User: The target is subunit R of a type I restriction-modification system from Gracilibacillus boraciitolerans, possibly just one domain of it.

Target sequence: MAALGKFRLFAETMTKYILAFEEVDEPYGMSQVDRLRLLYQEQVLSRSINELFQMIRMSGNKATHEALYGTVEEAKIIHRTAYQLATWYMEVYGDWNFEVPPPIKTQKILN

Starting minibinder: MSEEEEEEEEDLEEELGLLILILSILEQIFKSSSKNSKIKKEEKESAKEQYDDFVELIAEEYGLTKEEVLEKVEEFRRRRKR

Modelled complex:
Amino acid sequence: MAALGKFRLFAETMTKYILAFEEVDEPYGMSQVDRLRLLYQEQVLSRSINELFQMIRMSGNKATHEALYGTVEEAKIIHRTAYQLATWYMEVYGDWNFEVPPPIKTQKILN
Amino acid sequence: MSEEEEEEEEDLEEELGLLILILSILEQIFKSSSKNSKIKKEEKESAKEQYDDFVELIAEEYGLTKEEVLEKVEEFRRRRKR
């Protein structure tokens, strides 16, 4: 799956949305490392969450991960990392309290 | 049976779950109102493009139609226990 760049872009979109939601100013030309630094400084991100974002940011970097660059193993690590981040995001910023259609008020078990 | 077959099935299920979760987040972002978030229009447009890219990726990888992918996203949103 050639999705590493997509996961990095997704993570950037997440941090930009979080900055906007928390009303933290984002200077022009800010990089992802700068966004993460700002979010951590503002105590929006815990250390553990910041580390997960950093792992995504550094993925696909030939200088850092040349032996794993573009491999299935790198993709698996990034998938797990992205899953942890996405789960955290939904817990904090997701549509909590969204209800599915109201439960059936009759005694029938089948929907 | 083989450990490879069982391990492959688990990997596919986890990957699909991740991709559906990503779609849910991107949808929230590009559908967010200015009343709830000050995110820029260009970032919403980027989120929509990413959403479309992931839908196509999932459809191709899992042999699904785009409608089937969208149904899974909707089903996931209902299952978040909310």
């Amino acid at each position: 799956m050639a999705a590493l760049g997509k996961f990095r872009l997704f993570a950037e979109t997440m941090t930009k949305y979080i900055l906007a939601f928390e009303e933290v100013d984002e200077p022009y030309g800010m990089s992802q490392v700068d966004r993460l630094r700002l979010l951590y400084q503002e105590q929006v991100l815990s250390r553990s969450i910041n580390e997960l974002f950093q792992m995504i940011r550094m993925s696909g970097n030939k200088a850092t991960h040349e032996a794993l660059y573009g491999t299935v193993e790198e993709a698996k690590i990034i998938h797990r990392t992205a899953y942890q981040l996405a789960t955290w995001y939904m817990e904090v910023y997701g549509d909590w309290n969204f209800e599915v259609p109201p439960p059936i008020k009759t005694q029938k078990i089948l929907n | 049976m083989s450990e490879e077959e069982e391990e492959e099935e688990e990997d596919l299920e986890e990957e699909l779950g991740l991709l559906i979760l990503i779609l849910s987040i991107l949808e929230q972002i590009f559908k967010s109102s200015s009343k709830n978030s000050k995110i820029k229009k260009e970032e919403k447009e980027s989120a929509k493009e990413q959403y479309d890219d992931f839908v196509e990726l999932i459809a191709e990888e899992y042999g699904l139609t785009k409608e089937e992918v969208l149904e899974k996203v909707e089903e996931f949103r209902r299952r978040r226990k909310r």

How does the binder sit?

Advisor: Every structure and outcome here comes from computation, with nothing measured. The binder's first helix lays L18, L19, L21, I22, I25 and L26 across a largely hydrophobic target face that includes F7, F10, Y83, A86, Y89 and M90. Binder I29 and the following loop meet target Y17. From the second helix, Q50 hydrogen-bonds to target T13 and the F10 backbone, while F54 rests against target K6 and F7. Salt bridges join binder D11 to target K76 and binder E43 to target K16.

Each design is compared with the parent sequence, the best one so far.

User: What does I25->T + Q50->L + R82->I do?

Advisor: It is predicted to diminish binding. The smaller, polar T25 keeps target F10 and Y89 but loses A86 and M90. L50 cannot make glutamine's hydrogen bonds, I82 only grazes the target, and the pose shifts. Either lost packing or lost hydrogen bonds could be responsible.

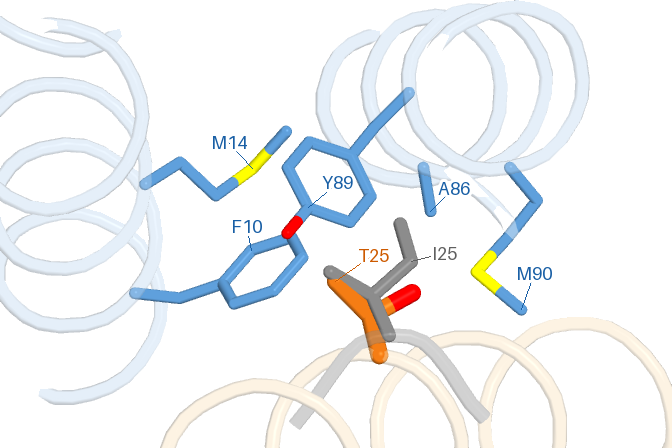
I25->T near target F10, A86, Y89 and M90, with the old side chain gray, the new one orange and target residues blue. Dashes in these pictures mark polar contacts in a single prediction; a bond that most other predictions lack is treated as absent in the text.

User: And L18->M + A47->P?

Advisor: The modelled interface deteriorates sharply. Binder L18 touches target F7, H79, A82 and Y83, whereas M18 keeps only Y83. Proline probably distorts the second helix: the pose moves and binder Q50 loses its bond to the target backbone. The two effects cannot be separated here.

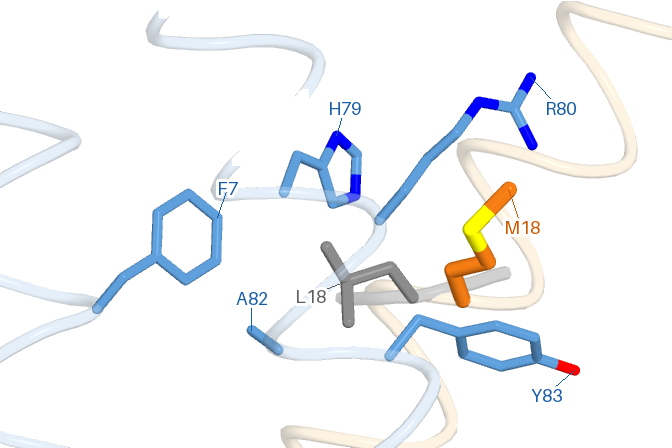
L18->M with target F7, H79, A82 and Y83.

User: What about E7->M + S32->A?

Advisor: This scores about level with the parent sequence. Binder position 7 has no stable target contact either way, and loop position 32 only brushes target Y17, as serine or alanine.

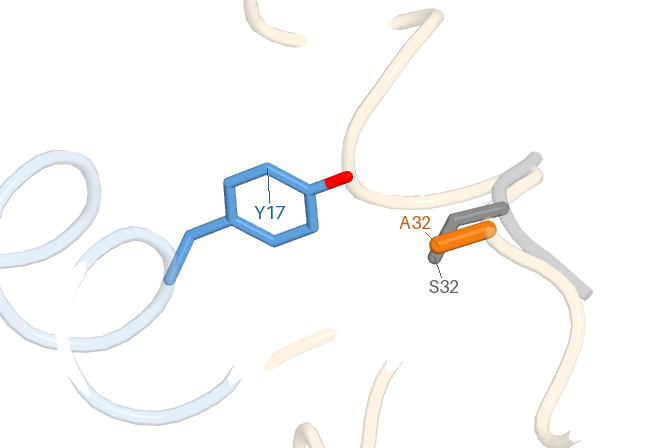
S32->A beside target Y17.

User: How does E61->K + R77->I fare?

Advisor: Predicted binding is essentially unchanged, although the pose shifts. The charge reversal at binder 61 lies off the interface, and I77, in the third helix, gives up only a faint contact with target F98.

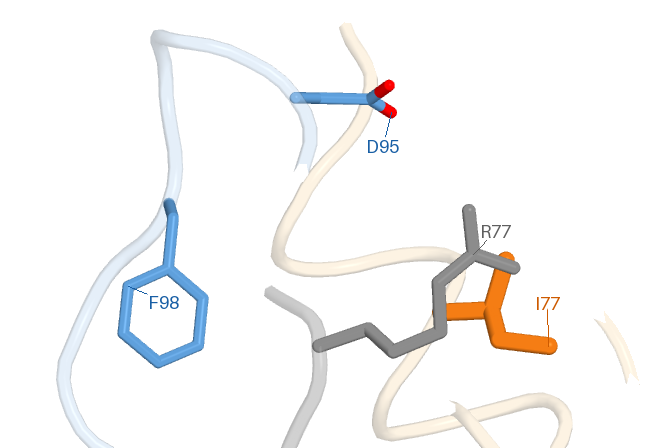
R77->I with target D95 and F98.

User: What happens with I29->M + E43->Y?

Advisor: The modelled interface improves, making this the new parent sequence. Binder M29 retains target T13 and Y17, reaches M14 and Y89 as well, and hydrogen-bonds to Y17 through its backbone. Y43 trades the salt bridge with target K16 for packing against K16 and Y17 and a hydrogen bond to E26. In the shifted pose, binder N36 also bonds to the backbone of target A20. A flexible methionine and a broad ring plausibly enclose target Y17 better, but neither mutation can be credited alone.

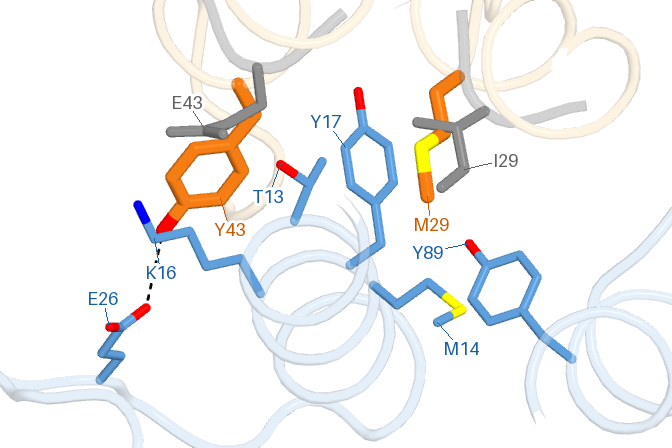
I29->M + E43->Y among target T13, M14, K16, Y17, E26 and Y89.

User: What comes of E15->M + F54->M + F76->M?

Advisor: The combination is computed to be neutral. Binder M15 adds target F7 to its H79 contact, while M54 loses F7 and keeps K6. M76 only skims target F98, where phenylalanine lies against F98 and P101. Gains and losses may cancel.

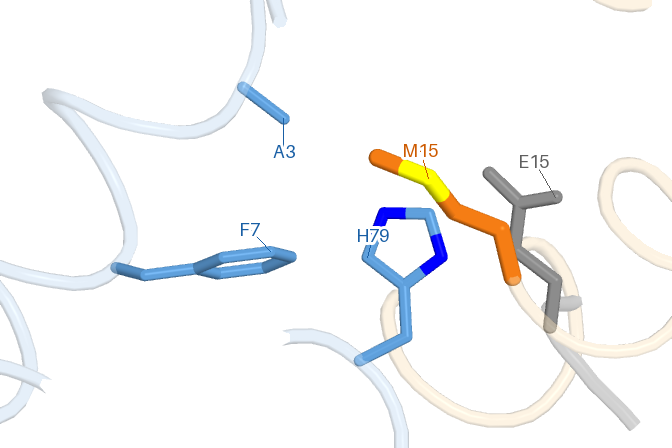
E15->M with target A3, F7 and H79.

User: And E6->L + E15->L + S32->A?

Advisor: This is predicted to boost binding, and all three mutations are carried forward. The contacts do little to explain it: binder L6 has no steady partner, L15 meets target H79 as glutamate does, and A32 just brushes target Y17. Leucine may suit the edge of the hydrophobic face, though the earlier designs containing M15 or A32 show no gain.

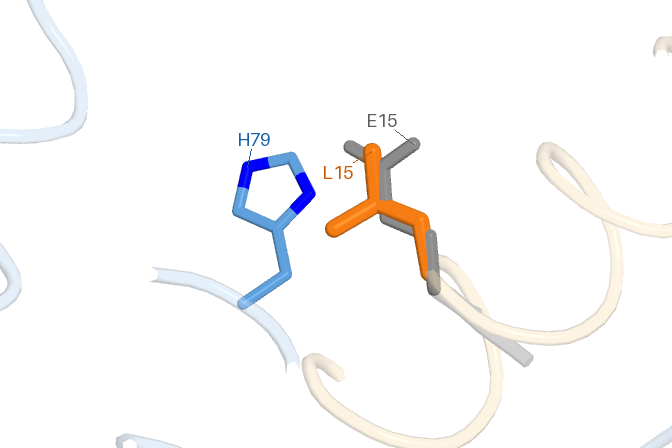
E15->L beside target H79.

User: What about L15->F + K38->I + F54->P?

Advisor: It scores far below the parent sequence, and the binder cannot be placed reliably. In the parent, L15 touches target H79, K38 forms a salt bridge with target D25, and F54 covers target K6 and F7. The new contacts are unknown, but proline disrupting the second helix is a reasonable suspect.

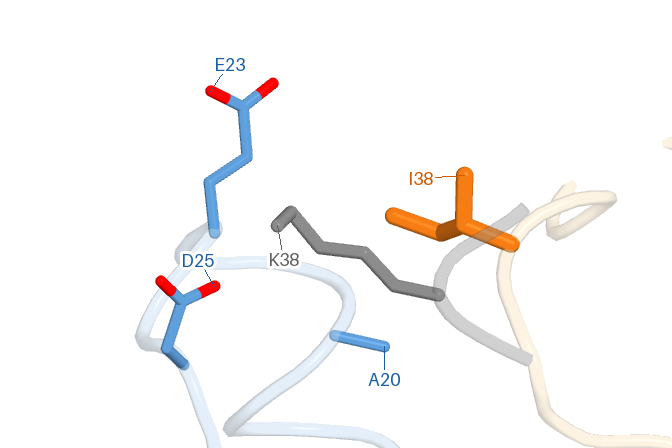
K38->I with target A20, E23 and D25.

User: How does L26->I + Y43->L + F54->Y compare?

Advisor: It is computed to be unfavorable. Binder I26 still meets target F10, and Y54 exchanges target F7 for F10 and a hydrogen bond to the K6 backbone. L43 stays against target K16 and Y17 and adds T13, but has no hydroxyl to bond with E26. That loss may matter, though the other mutations could contribute.

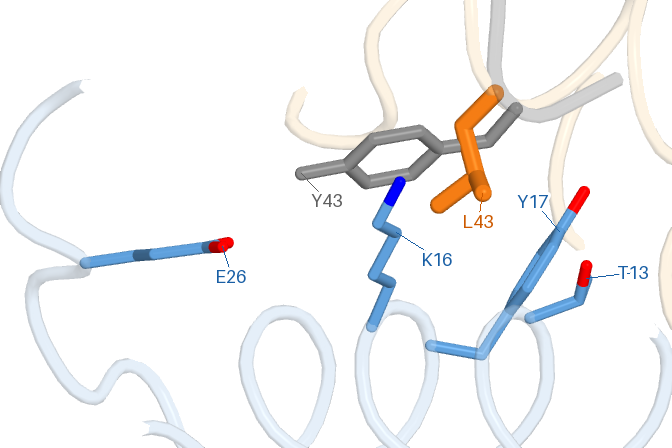
Y43->L with target T13, K16, Y17 and E26.

User: What does E3->V + I22->V do?

Advisor: The modelled interface holds steady. Binder position 3 makes no lasting contact. The shorter V22 lets go of target F7 but keeps F10, which apparently suffices.

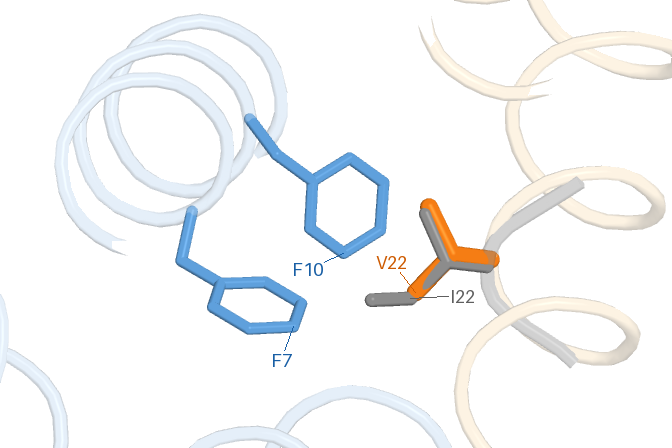
I22->V near target F7 and F10.

User: And I22->V + L57->Y?

Advisor: This scores about the same as the parent sequence. Binder V22 again keeps only target F10. Y57, on the second helix, extends from target K6 to A3, with no evident net benefit.

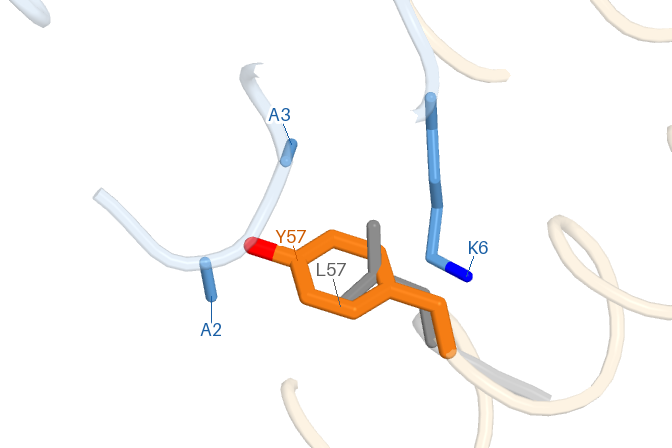
L57->Y with target A2, A3 and K6.

User: What about G17->K + F54->M + R79->E?

Advisor: No real change in binding is predicted. Binder positions 17 and 79 have no stable partners before or after. M54 again retains target K6 without F7, suggesting that an aromatic ring is optional there.

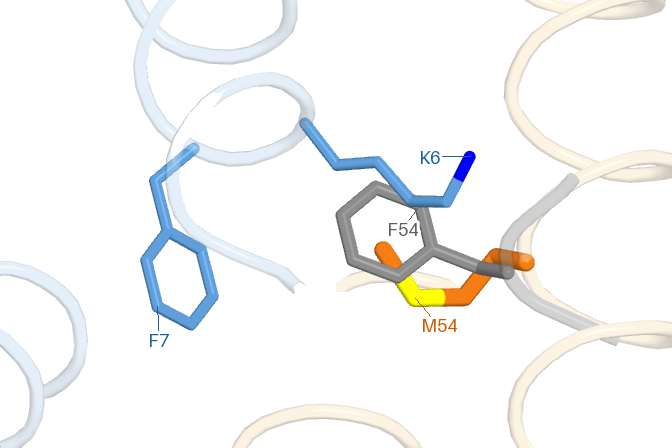
F54->M near target K6 and F7.

User: How does L26->Y + R80->L turn out?

Advisor: It is computed to be neutral overall. Binder Y26 sits against target F10 as leucine does, and L80 replaces faint contacts with target N97 and E99 by packing against F98. The pose shifts, with binder M29 and N36 losing hydrogen bonds while S33 gains one to target Y17.

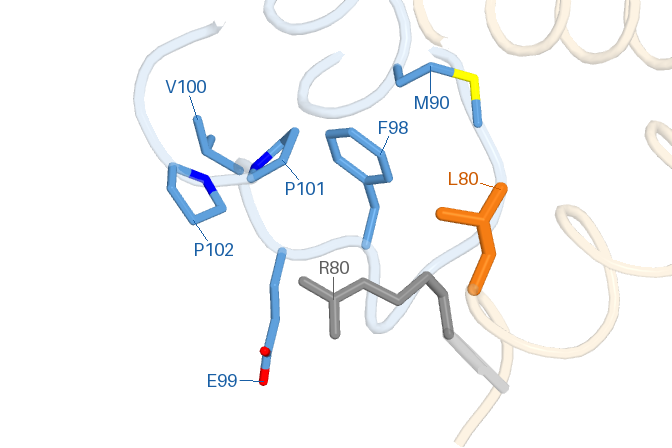
R80->L with target M90, F98, E99 and P101.

User: What happens with L18->N + Q28->K?

Advisor: The modelled interface deteriorates. Binder N18 keeps target H79 and Y83 but loses F7 and A82, and the pose moves. K28 keeps target M90 and adds F98 and a salt bridge with D95, which is not enough. Placing a polar amide on this hydrophobic patch is a plausible cost.

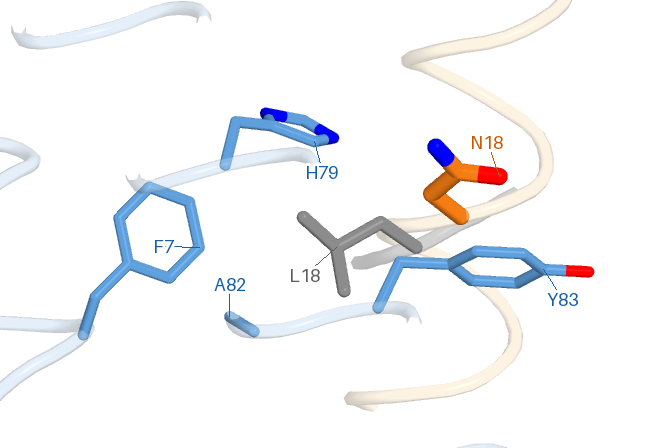
L18->N with target F7, H79, A82 and Y83.

User: And E14->W + Q28->R + L57->E?

Advisor: Predicted binding stays about where it is. Binder W14 leaves target K105 for H79, R80 and Y83. R28 swaps target M90 for a salt bridge with D95, and E57 pairs with target K6 and bonds to the A2 backbone. Meanwhile binder L18 and F54 both lose target F7, perhaps offsetting these peripheral gains.

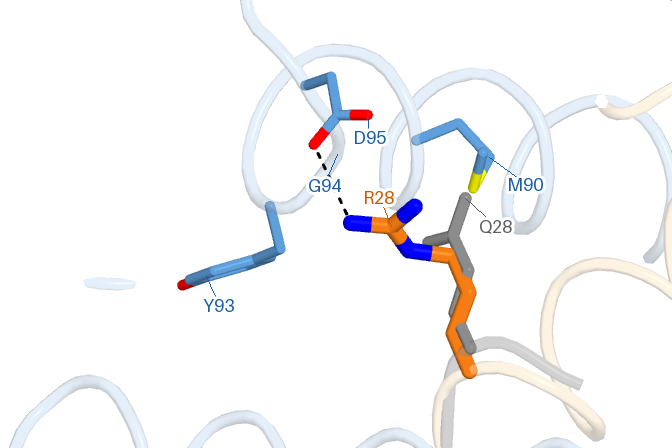
Q28->R with target M90, Y93, G94 and D95.

User: What does D53->Q + R80->L change?

Advisor: The design scores on a par with the parent sequence. Binder 53 only grazes target K6 in either form. L80 now settles against target M90, while binder L57 loses K6. Neither design with L80 turns its extra packing into a gain.

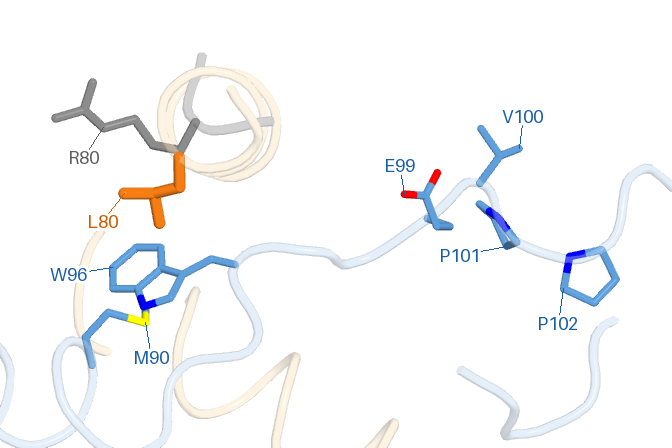
R80->L with target M90, W96, E99 and P101.

User: What about A32->V + R82->A?

Advisor: The modelled interface is neither better nor worse. Binder V32 rests against target F21 instead of brushing Y17, and A82 drops a marginal contact with target N97. Both changes seem too peripheral to register.

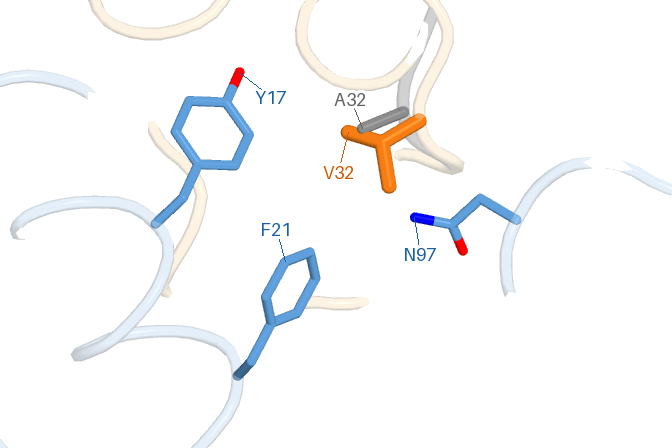
A32->V with target Y17, F21 and N97.

User: How does L15->R + L18->A + K38->F fare?

Advisor: It is computed to be roughly neutral. Binder R15 still touches target H79, but A18 keeps only Y83. F38 gives up the salt bridge and lies along target A20, E23, V24 and D25, while binder K40 takes over the pairing with D25. Binder L19 and L21 also gain contacts, possibly compensating. So L18 is not indispensable, which points more toward proline in the L18->M + A47->P design.

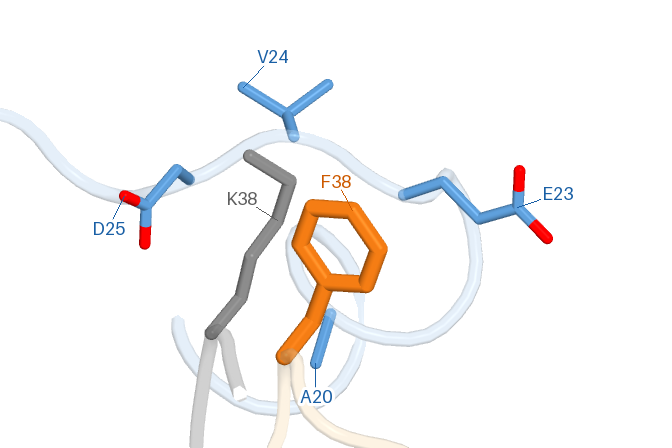
K38->F along target A20, E23, V24 and D25.

User: And E13->W + A32->D + Y43->R?

Advisor: These mutations are predicted to diminish binding. Binder W13 and D32 have no stable target contacts. R43 keeps target K16 and forms a salt bridge with E26, but loses Y17. Nearby, binder N36 and K38 release target A20, and K38 switches its salt bridge from D25 to E23. Charge may be a poor substitute for the tyrosine ring, although D32 could also unsettle the loop.

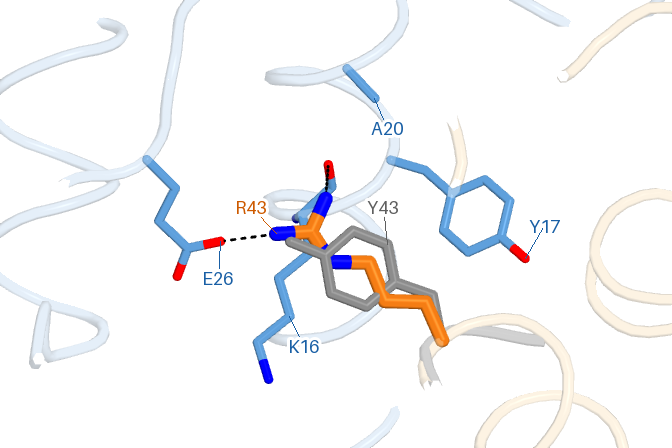
Y43->R with target K16, Y17, A20 and E26.

User: Which design is best overall?

Advisor: The one carrying E6->L + E15->L + I29->M + S32->A + E43->Y. It scores far above the starting design, and its interface is predicted with confidence.

Final sequence: MSEEELEEEEDLEELLGLLILILSILEQMFKASSKNSKIKKEYKESAKEQYDDFVELIAEEYGLTKEEVLEKVEEFRRRRKR

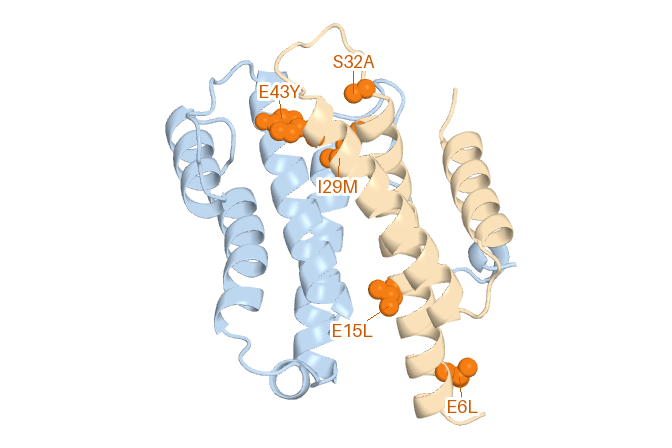
The whole final complex, with the target pale blue, the binder pale orange and side chains that differ from the start as orange spheres.

User: What does this target want from a binder?

Advisor: The predictions favor a hydrophobic stripe on the first helix, with binder 18, 19, 21, 22, 25 and 26 covering target F7, F10, Y83, A86, Y89 and M90. There is some latitude in size, since designs with A18, V22 or Y26 hold level. Leucine at binder 15, beside target H79, belongs to a favorable combination, though its own share is unclear.

Around target Y17, they favor binder M29 together with Y43, which offers both a ring for packing and a hydroxyl for target E26. Both designs that replace Y43 score below their parent, albeit with other mutations present. On the second helix, they support keeping Q50 for its hydrogen bonds and a sizeable nonpolar residue at 54 against target K6.

They weigh against proline in the second helix and polar residues at binder 18 or 25, although each appears only in combination. Extra salt bridges at the rim and added packing from the third helix bring no predicted net gain.